# Nanobody swaps across a strand-and-loop site on a carbonate dehydratase

The target is a carbonate dehydratase, or possibly one domain of it. Enzymes of this class interconvert carbon dioxide and bicarbonate. The binder is a nanobody, a single antibody domain that meets its target mainly through three loops, CDR1, CDR2 and CDR3. Both chains are numbered sequentially from their first residue.

Target sequence: MIRKNPTGDLPVIAESAYIDHTAIICGKVVIGENVFVGPYAVIRADEVDDTGSMQPITIGCNSNIQDGVVIHSKSGAAVTIGEFSSIAHRSIVHGPCVVGDRVFIGFNSVLFNCVVGNGSVVRHNSVVDGRDLPENFYVPSTTRIGPLTDLSQFPPVSISASEFSEDVAHTNIDLVKGYKALQNEF

Starting nanobody: QVQLVESGGGLVQAGGSLRLSCAVSGRTDEVRAVGWFRQAPGKEREFVAGINLSLGNTYVADSAKGRFTISRDNAKNSVYLQMDSLKPEDTALYYCAASRELLMDLSGPESKYDYWGQGTQVTVSS

The site combines strand residues, among them V98, F112, C114 and V115, with loops carrying D49, D50, P96, N113, D132 and P147. It therefore offers nonpolar surface beside acidic and polar groups. In the starting model, binder R32 and S54 engaged target D132, E101 paired with K74, and L55, L102 and M104 covered nonpolar strand residues.

No laboratory measurements entered this work: the structures and the effects on binding are all computational predictions. Each variant was compared with the reference, meaning the best design so far.

## R32Q + S54D

In CDR1, binder R32 hydrogen-bonded to the side chain and backbone of target N113 and formed a salt bridge with D132. In CDR2, S54 hydrogen-bonded to D132 and packed against it. The variant underperformed the reference in silico by a wide margin, and the reference was kept. Its placement was too uncertain for new contacts to be described. A likely reason is charge: glutamine cannot form the salt bridge, and aspartate sets a second negative charge near D132.

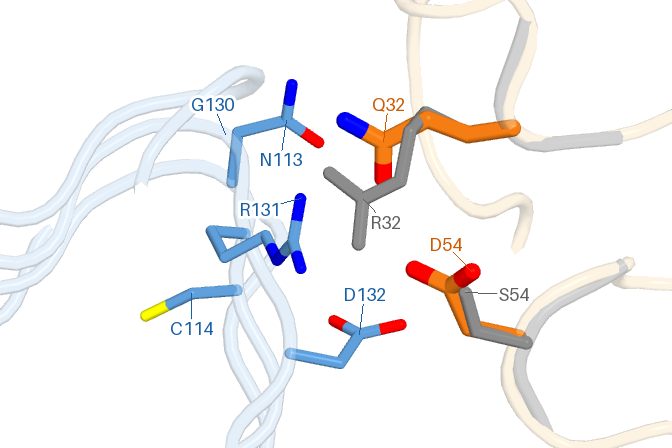
R32Q + S54D laid onto the earlier design's pose, with old side chains gray, new ones orange, and target N113, C114, G130, R131 and D132 blue. Throughout, dashed lines are the polar contacts of just the one model drawn; the description keeps to bonds found in a majority of the models.

## S54D + L55N

This pair kept R32 and changed two neighbors in CDR2: S54, bound to target D132, and L55, which packed on V115. Predicted affinity again decreased sharply, leaving the reference in place. No reliable binding arrangement emerged. The result would fit repulsion between two aspartates together with a polar asparagine facing nonpolar V115, though the two effects cannot be separated.

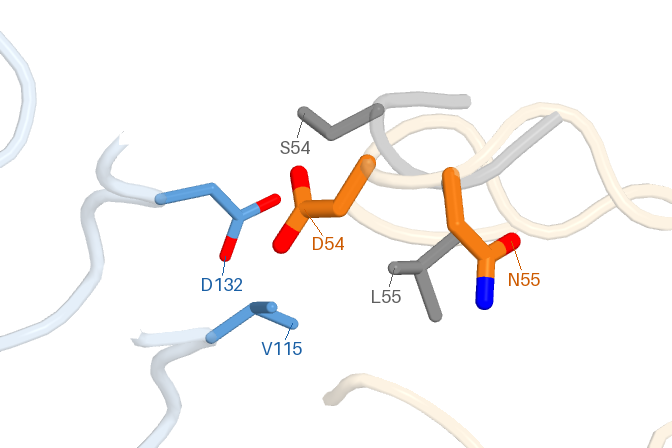
S54D + L55N laid onto the earlier design's pose, near target V115 and D132.

## R32N + E101W

Here R32, with its bonds to target N113 and D132, became asparagine, while E101 in CDR3 became tryptophan. The glutamate had formed a salt bridge with K74 and packed on P96 and N113. The variant fell far below the reference in silico and was not carried forward. Its pose could not be trusted in detail. Both swaps removed a charge that had an opposite partner on the target, which may explain the loss.

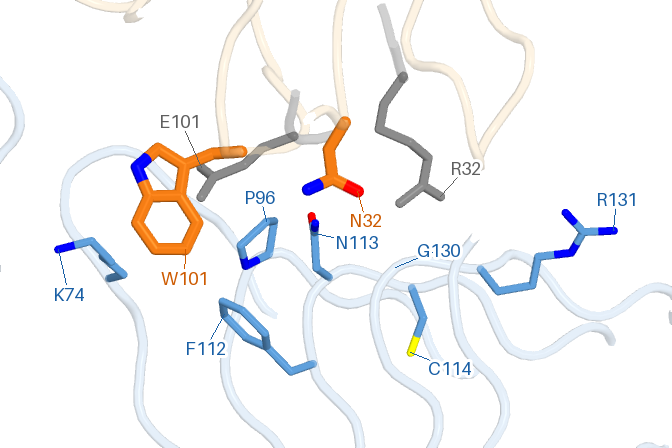
R32N + E101W, with target K74, P96, F112, N113, C114, G130 and R131.

## N57S + R100F

Binder N57 in CDR2 had no lasting contact with the target. R100 in CDR3 hydrogen-bonded to target N113 through its backbone, not its side chain. This variant outperformed the reference in silico and became the new reference. F100 kept the backbone bond. Elsewhere, E30 gained packing on P147, while D29 lost its packing on L148 and S54 lost its packing on D132 but kept the hydrogen bond. These mixed changes do not clearly account for the gain.

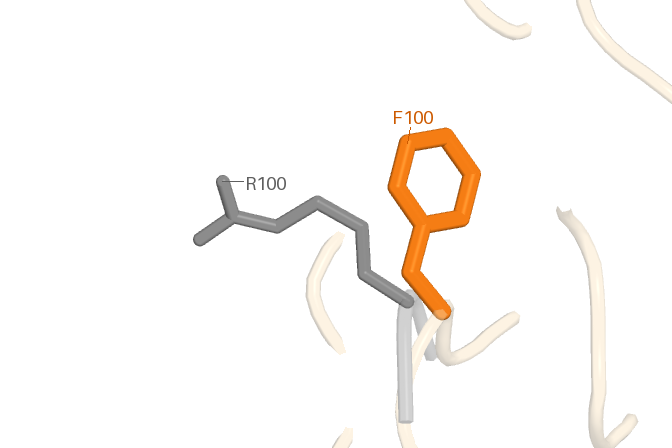
R100F in CDR3, where no target residue lies close enough to be drawn.

## S54Y + F100Y

S54 still hydrogen-bonded to target D132, and F100 still used its backbone to reach N113. Adding a hydroxyl-bearing ring at both positions made predicted affinity decrease steeply, so the reference was unchanged. The model gave no dependable interface. Tyrosine is much larger than serine, and crowding beside D132 is a plausible cause, but the pairing leaves this unproven.

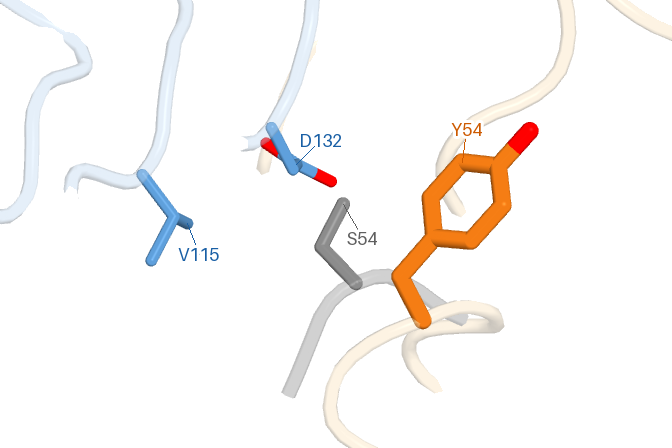
S54Y laid onto the earlier design's pose, near target V115 and D132.

## E101Y + L102Y

These CDR3 neighbors did different work. E101 formed a salt bridge with target K74 and packed on P96; L102 packed on P96, C97 and V115, while its backbone hydrogen-bonded to N113. With both as tyrosine, the variant ranked far behind the reference, which stayed. The new contacts could not be assigned with confidence. The bulkier ring at 102 may fit poorly where leucine had covered small and nonpolar residues.

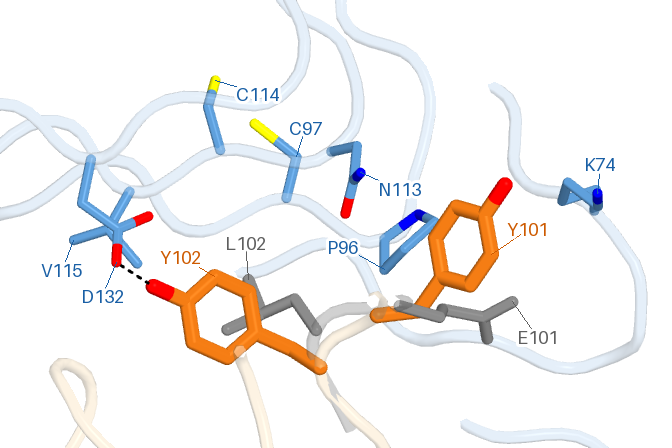
E101Y + L102Y, with target K74, P96, C97, N113, C114, V115 and D132.

## P109L + S111Y

Further along CDR3, P109 packed on target D49 and T51, and S111 hydrogen-bonded to D50. Predicted affinity decreased, though less drastically than in the preceding variant, and the reference was retained. L109 made only slight contact with D49 and T51. Y111 packed on D50 without the hydrogen bond, and K112 lost its bond to the backbone of S75. Weaker polar contact along this edge probably contributed.

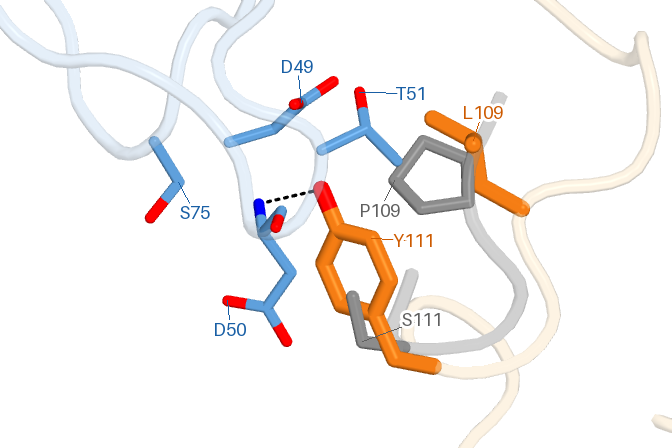
P109L + S111Y, with target D49, D50, T51 and S75.

## D29P + F100Y

D29 in CDR1 made only marginal contact with target P147 and L148; F100 offered its backbone to N113. The variant outperformed the reference in silico and replaced it. P29 still grazed P147, and Y100 preserved the backbone bond. Since the contacts hardly changed, they do not explain the improvement. Removing a negative charge beside nonpolar residues may have helped, but neither swap was tested alone.

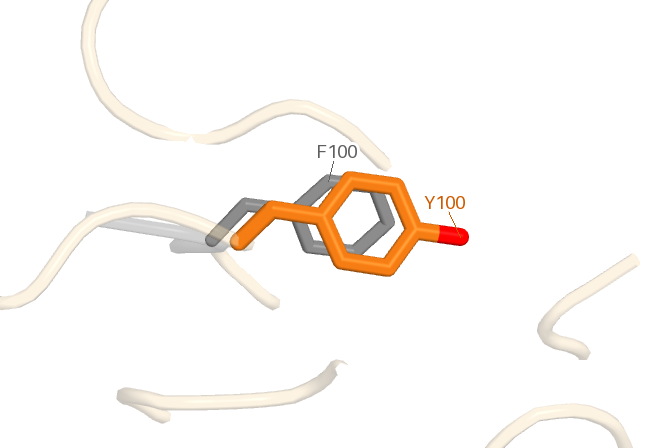
F100Y in CDR3, where no target residue lies close enough to be drawn.

## E101Y + P109H

E101 again held target K74 by a salt bridge and packed on P96, while P109 packed on D49, D50 and T51. Predicted affinity was essentially unchanged, and the reference was kept. Y101 packed on K74, P96, F112 and N113; H109 packed only on T51. K112 gained a salt bridge with D49 but lost its bond to the backbone of S75. The broader aromatic contact may have offset the lost charge pair.

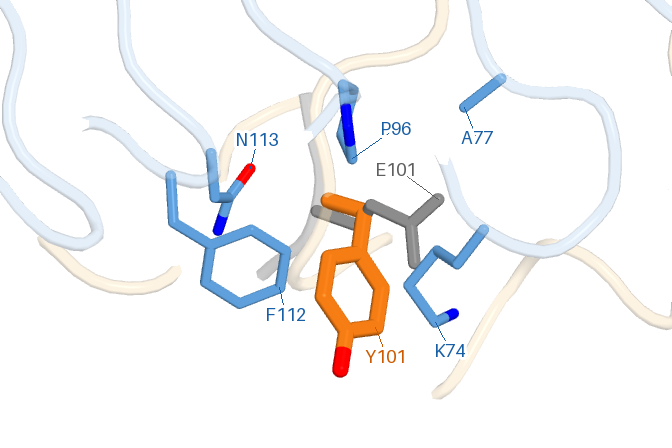
E101Y, with target K74, A77, P96, F112 and N113.

## S54A + L102R

Alanine removed the side chain that hydrogen-bonded to target D132. Arginine replaced L102, which packed on P96, C97 and V115 and bonded to N113 through its backbone. The variant trailed the reference by a wide margin, and no edit was carried forward. The predicted placement was unreliable. Loss of a polar partner for D132 and a charge in a largely nonpolar patch are both plausible causes.

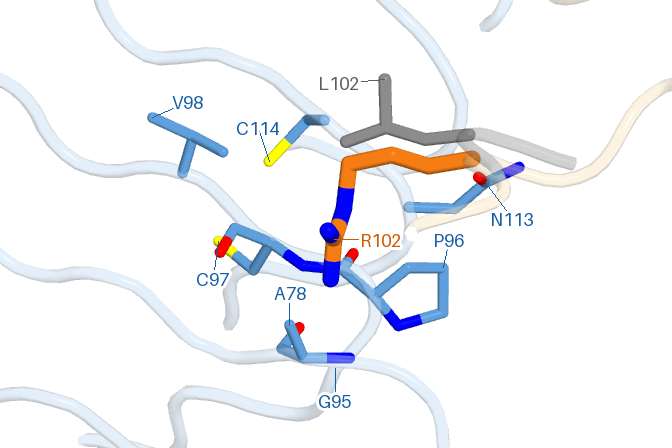
L102R laid onto the earlier design's pose, near target A78, G95, P96, C97, V98, N113 and C114.

## E30L + N52S + Y100F + E101Y

E30 packed on target P147, N52 had no lasting target contact, Y100 used its backbone to bond N113, and E101 paired with K74 and packed on P96. Predicted affinity increased, and all four swaps entered the new reference. L30 kept its packing on P147, and F100 kept the backbone bond. Y101 gave up the salt bridge but packed on P96, F112 and N113; L102 also gained contact with N113 and C114. Greater nonpolar and aromatic contact is a reasonable explanation, but credit belongs to the group.

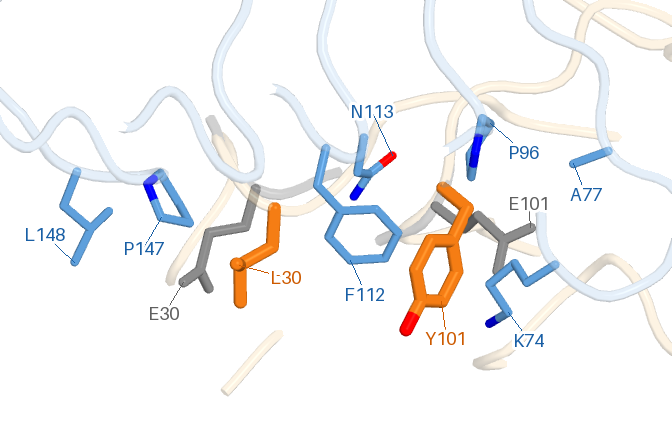
E30L + E101Y, with target K74, A77, P96, F112, N113, P147 and L148.

## P29M + Y101T + L102V + D105E

In the reference, P29 packed on target L148, Y101 on P96, F112 and N113, L102 on P96, C97, N113, C114 and V115, and D105 on Q55. The variant underperformed in silico by a large margin, so the reference remained. M29 still packed on L148, and E105 hydrogen-bonded to Q55. However, T101 reached only N113, and V102 kept C114, V115 and its backbone bond but lost the rest. The smaller side chains at 101 and 102 may have left too little contact.

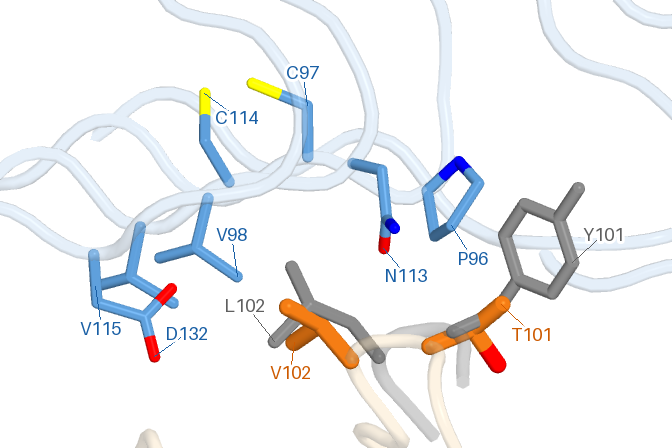
Y101T + L102V, with target P96, C97, V98, N113, C114, V115 and D132.

## R32S + Y101L

Serine replaced the arginine that bonded target N113 and D132, and leucine replaced the tyrosine packed on P96, F112 and N113. Predicted affinity decreased greatly, and neither swap was adopted. The interface could not be modelled confidently. Serine cannot supply the positive charge that faced D132, and leucine lacks an aromatic ring; either loss could matter.

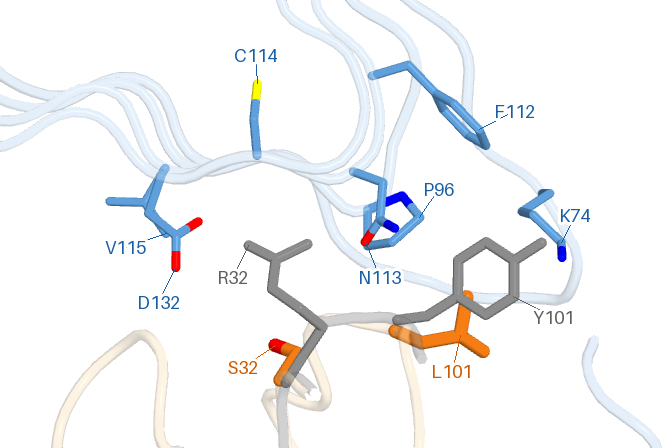
R32S + Y101L laid onto the earlier design's pose, near target K74, P96, F112, N113, C114, V115 and D132.

## P29L + L30M + F100S + L102A

P29 packed on target L148, L30 on P147, and L102 across P96, C97, N113, C114 and V115; F100 and L102 both made backbone bonds to N113. The variant finished far below the reference, which was retained. L29 packed on R131 and L148, but M30 only brushed P147. Both backbone bonds survived, yet A102 lost all the leucine's packing. Alanine's small size probably contributed to the decrease.

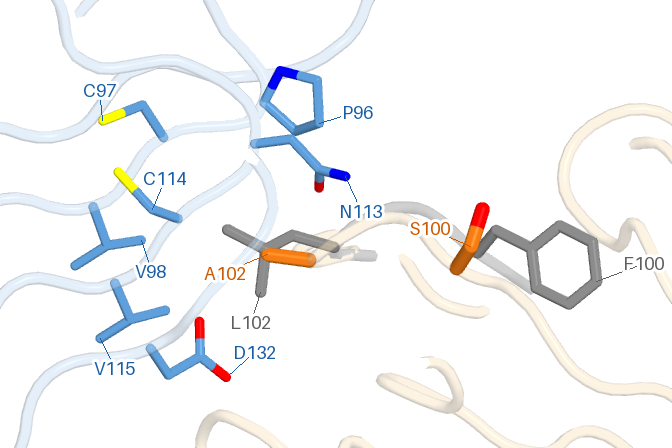
F100S + L102A, with target P96, C97, V98, N113, C114, V115 and D132.

## L102N + D105A

L102 covered the same five target residues and made its backbone bond to N113, while D105 packed on Q55. Predicted affinity again decreased sharply, with the reference unchanged. No trustworthy pose was available for the new side chains. Polar asparagine is probably a poor substitute for leucine on this mostly nonpolar patch, although D105A may also have contributed.

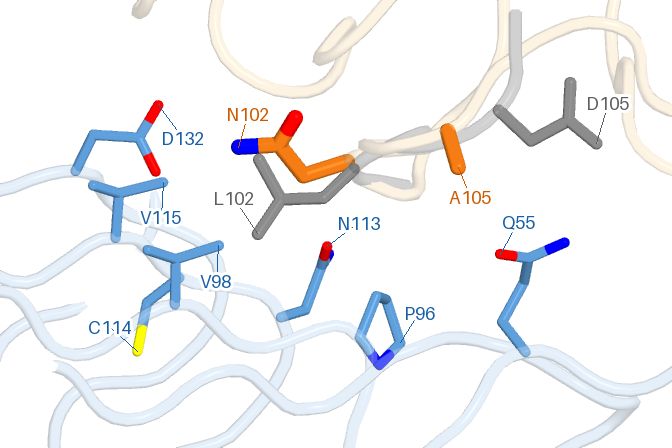
L102N + D105A, with target Q55, P96, V98, N113, C114, V115 and D132.

## S111R + K112H

S111 hydrogen-bonded to target D50 and packed on it; K112 made slight contact with D49. The variant underperformed the reference in silico, which therefore stood. R111 formed a salt bridge with D50, and H112 lightly touched D49 and G76. Meanwhile, L102 lost its packing on N113 and C114. That loss may have outweighed the added charge pair.

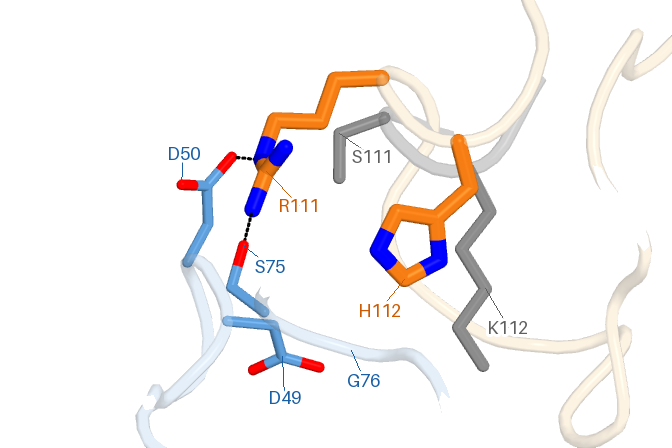
S111R + K112H, with target D49, D50, S75 and G76.

## R27G + L30F

In CDR1, R27 only skimmed target L148, and L30 packed on P147. Predicted affinity stayed level, and the reference was not replaced. G27 made no lasting contact, while F30 packed on both P147 and L148. L102 lost contact with N113 and C114, so the extra aromatic contact may have been balanced by losses elsewhere.

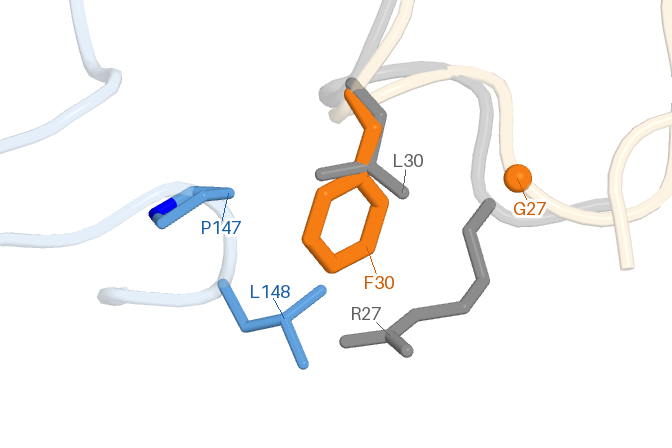
R27G + L30F, with target P147 and L148.

## S54R + Y101W

S54 hydrogen-bonded to target D132, and Y101 packed on P96, F112 and N113. The variant fell well short of the reference in silico and was set aside. R54 packed on V115 and D132 and bonded to the backbone of L133, while W101 added K74 to the tyrosine's contacts. L102 lost packing on N113. More contact did not bring better predicted binding; the bulk of both new side chains may be unfavorable.

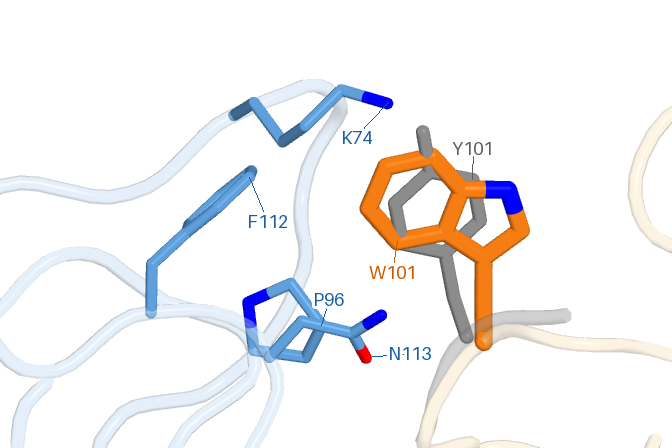
Y101W, with target K74, P96, F112 and N113.

## The final design

The best design overall was the E30L + N52S + Y100F + E101Y variant, which also carried N57S and D29P from earlier rounds. It far outperformed the starting nanobody in silico, with moderate confidence in its predicted interface.

Final nanobody: QVQLVESGGGLVQAGGSLRLSCAVSGRTPLVRAVGWFRQAPGKEREFVAGISLSLGSTYVADSAKGRFTISRDNAKNSVYLQMDSLKPEDTALYYCAASFYLLMDLSGPESKYDYWGQGTQVTVSS

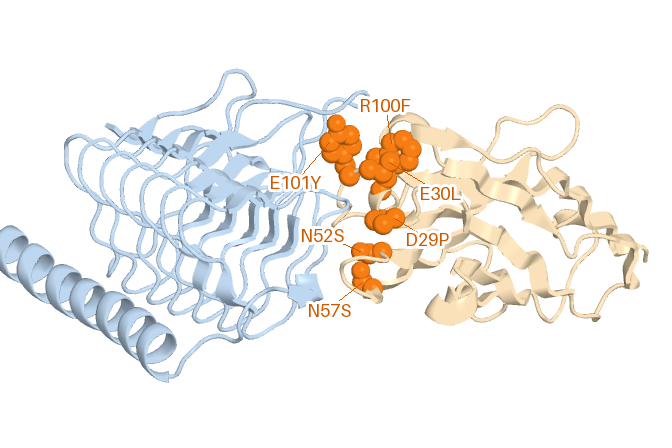
The whole final complex, with the target pale blue, the binder pale orange, and side chains that differ from the start shown as orange spheres.

## What this target wants from a binder

The predictions favor keeping arginine at binder position 32, where it can meet target N113 and D132. Glutamine, asparagine and serine all appeared in strongly disfavored variants. They also favor serine at 54 beside D132: aspartate, tyrosine, alanine and arginine all accompanied large decreases. Every one of these tests included another swap, so the individual costs remain uncertain.

Leucine at 102 looks central to the nonpolar patch around P96, C97, C114 and V115. Larger, smaller, polar and charged replacements all occurred in much weaker predicted binders. Its neighbor at 101 seems best as tyrosine, packing on P96, F112 and N113, provided leucine remains at 102. Threonine, leucine and tryptophan were not supported there, again only in combinations.

Position 100 contacts N113 through its backbone, and phenylalanine or tyrosine can serve. At the edge of the site, proline at 29 and leucine at 30 suit L148 and P147, while phenylalanine at 30 appeared in a neutral pair. Near D49 and D50, the predictions favor retaining P109 and S111; adding bulk or positive charge at 111 did not help in the pairs tried. Overall, they favor a compact nonpolar center flanked by well-matched polar contacts, and advise against trading either for size or charge alone.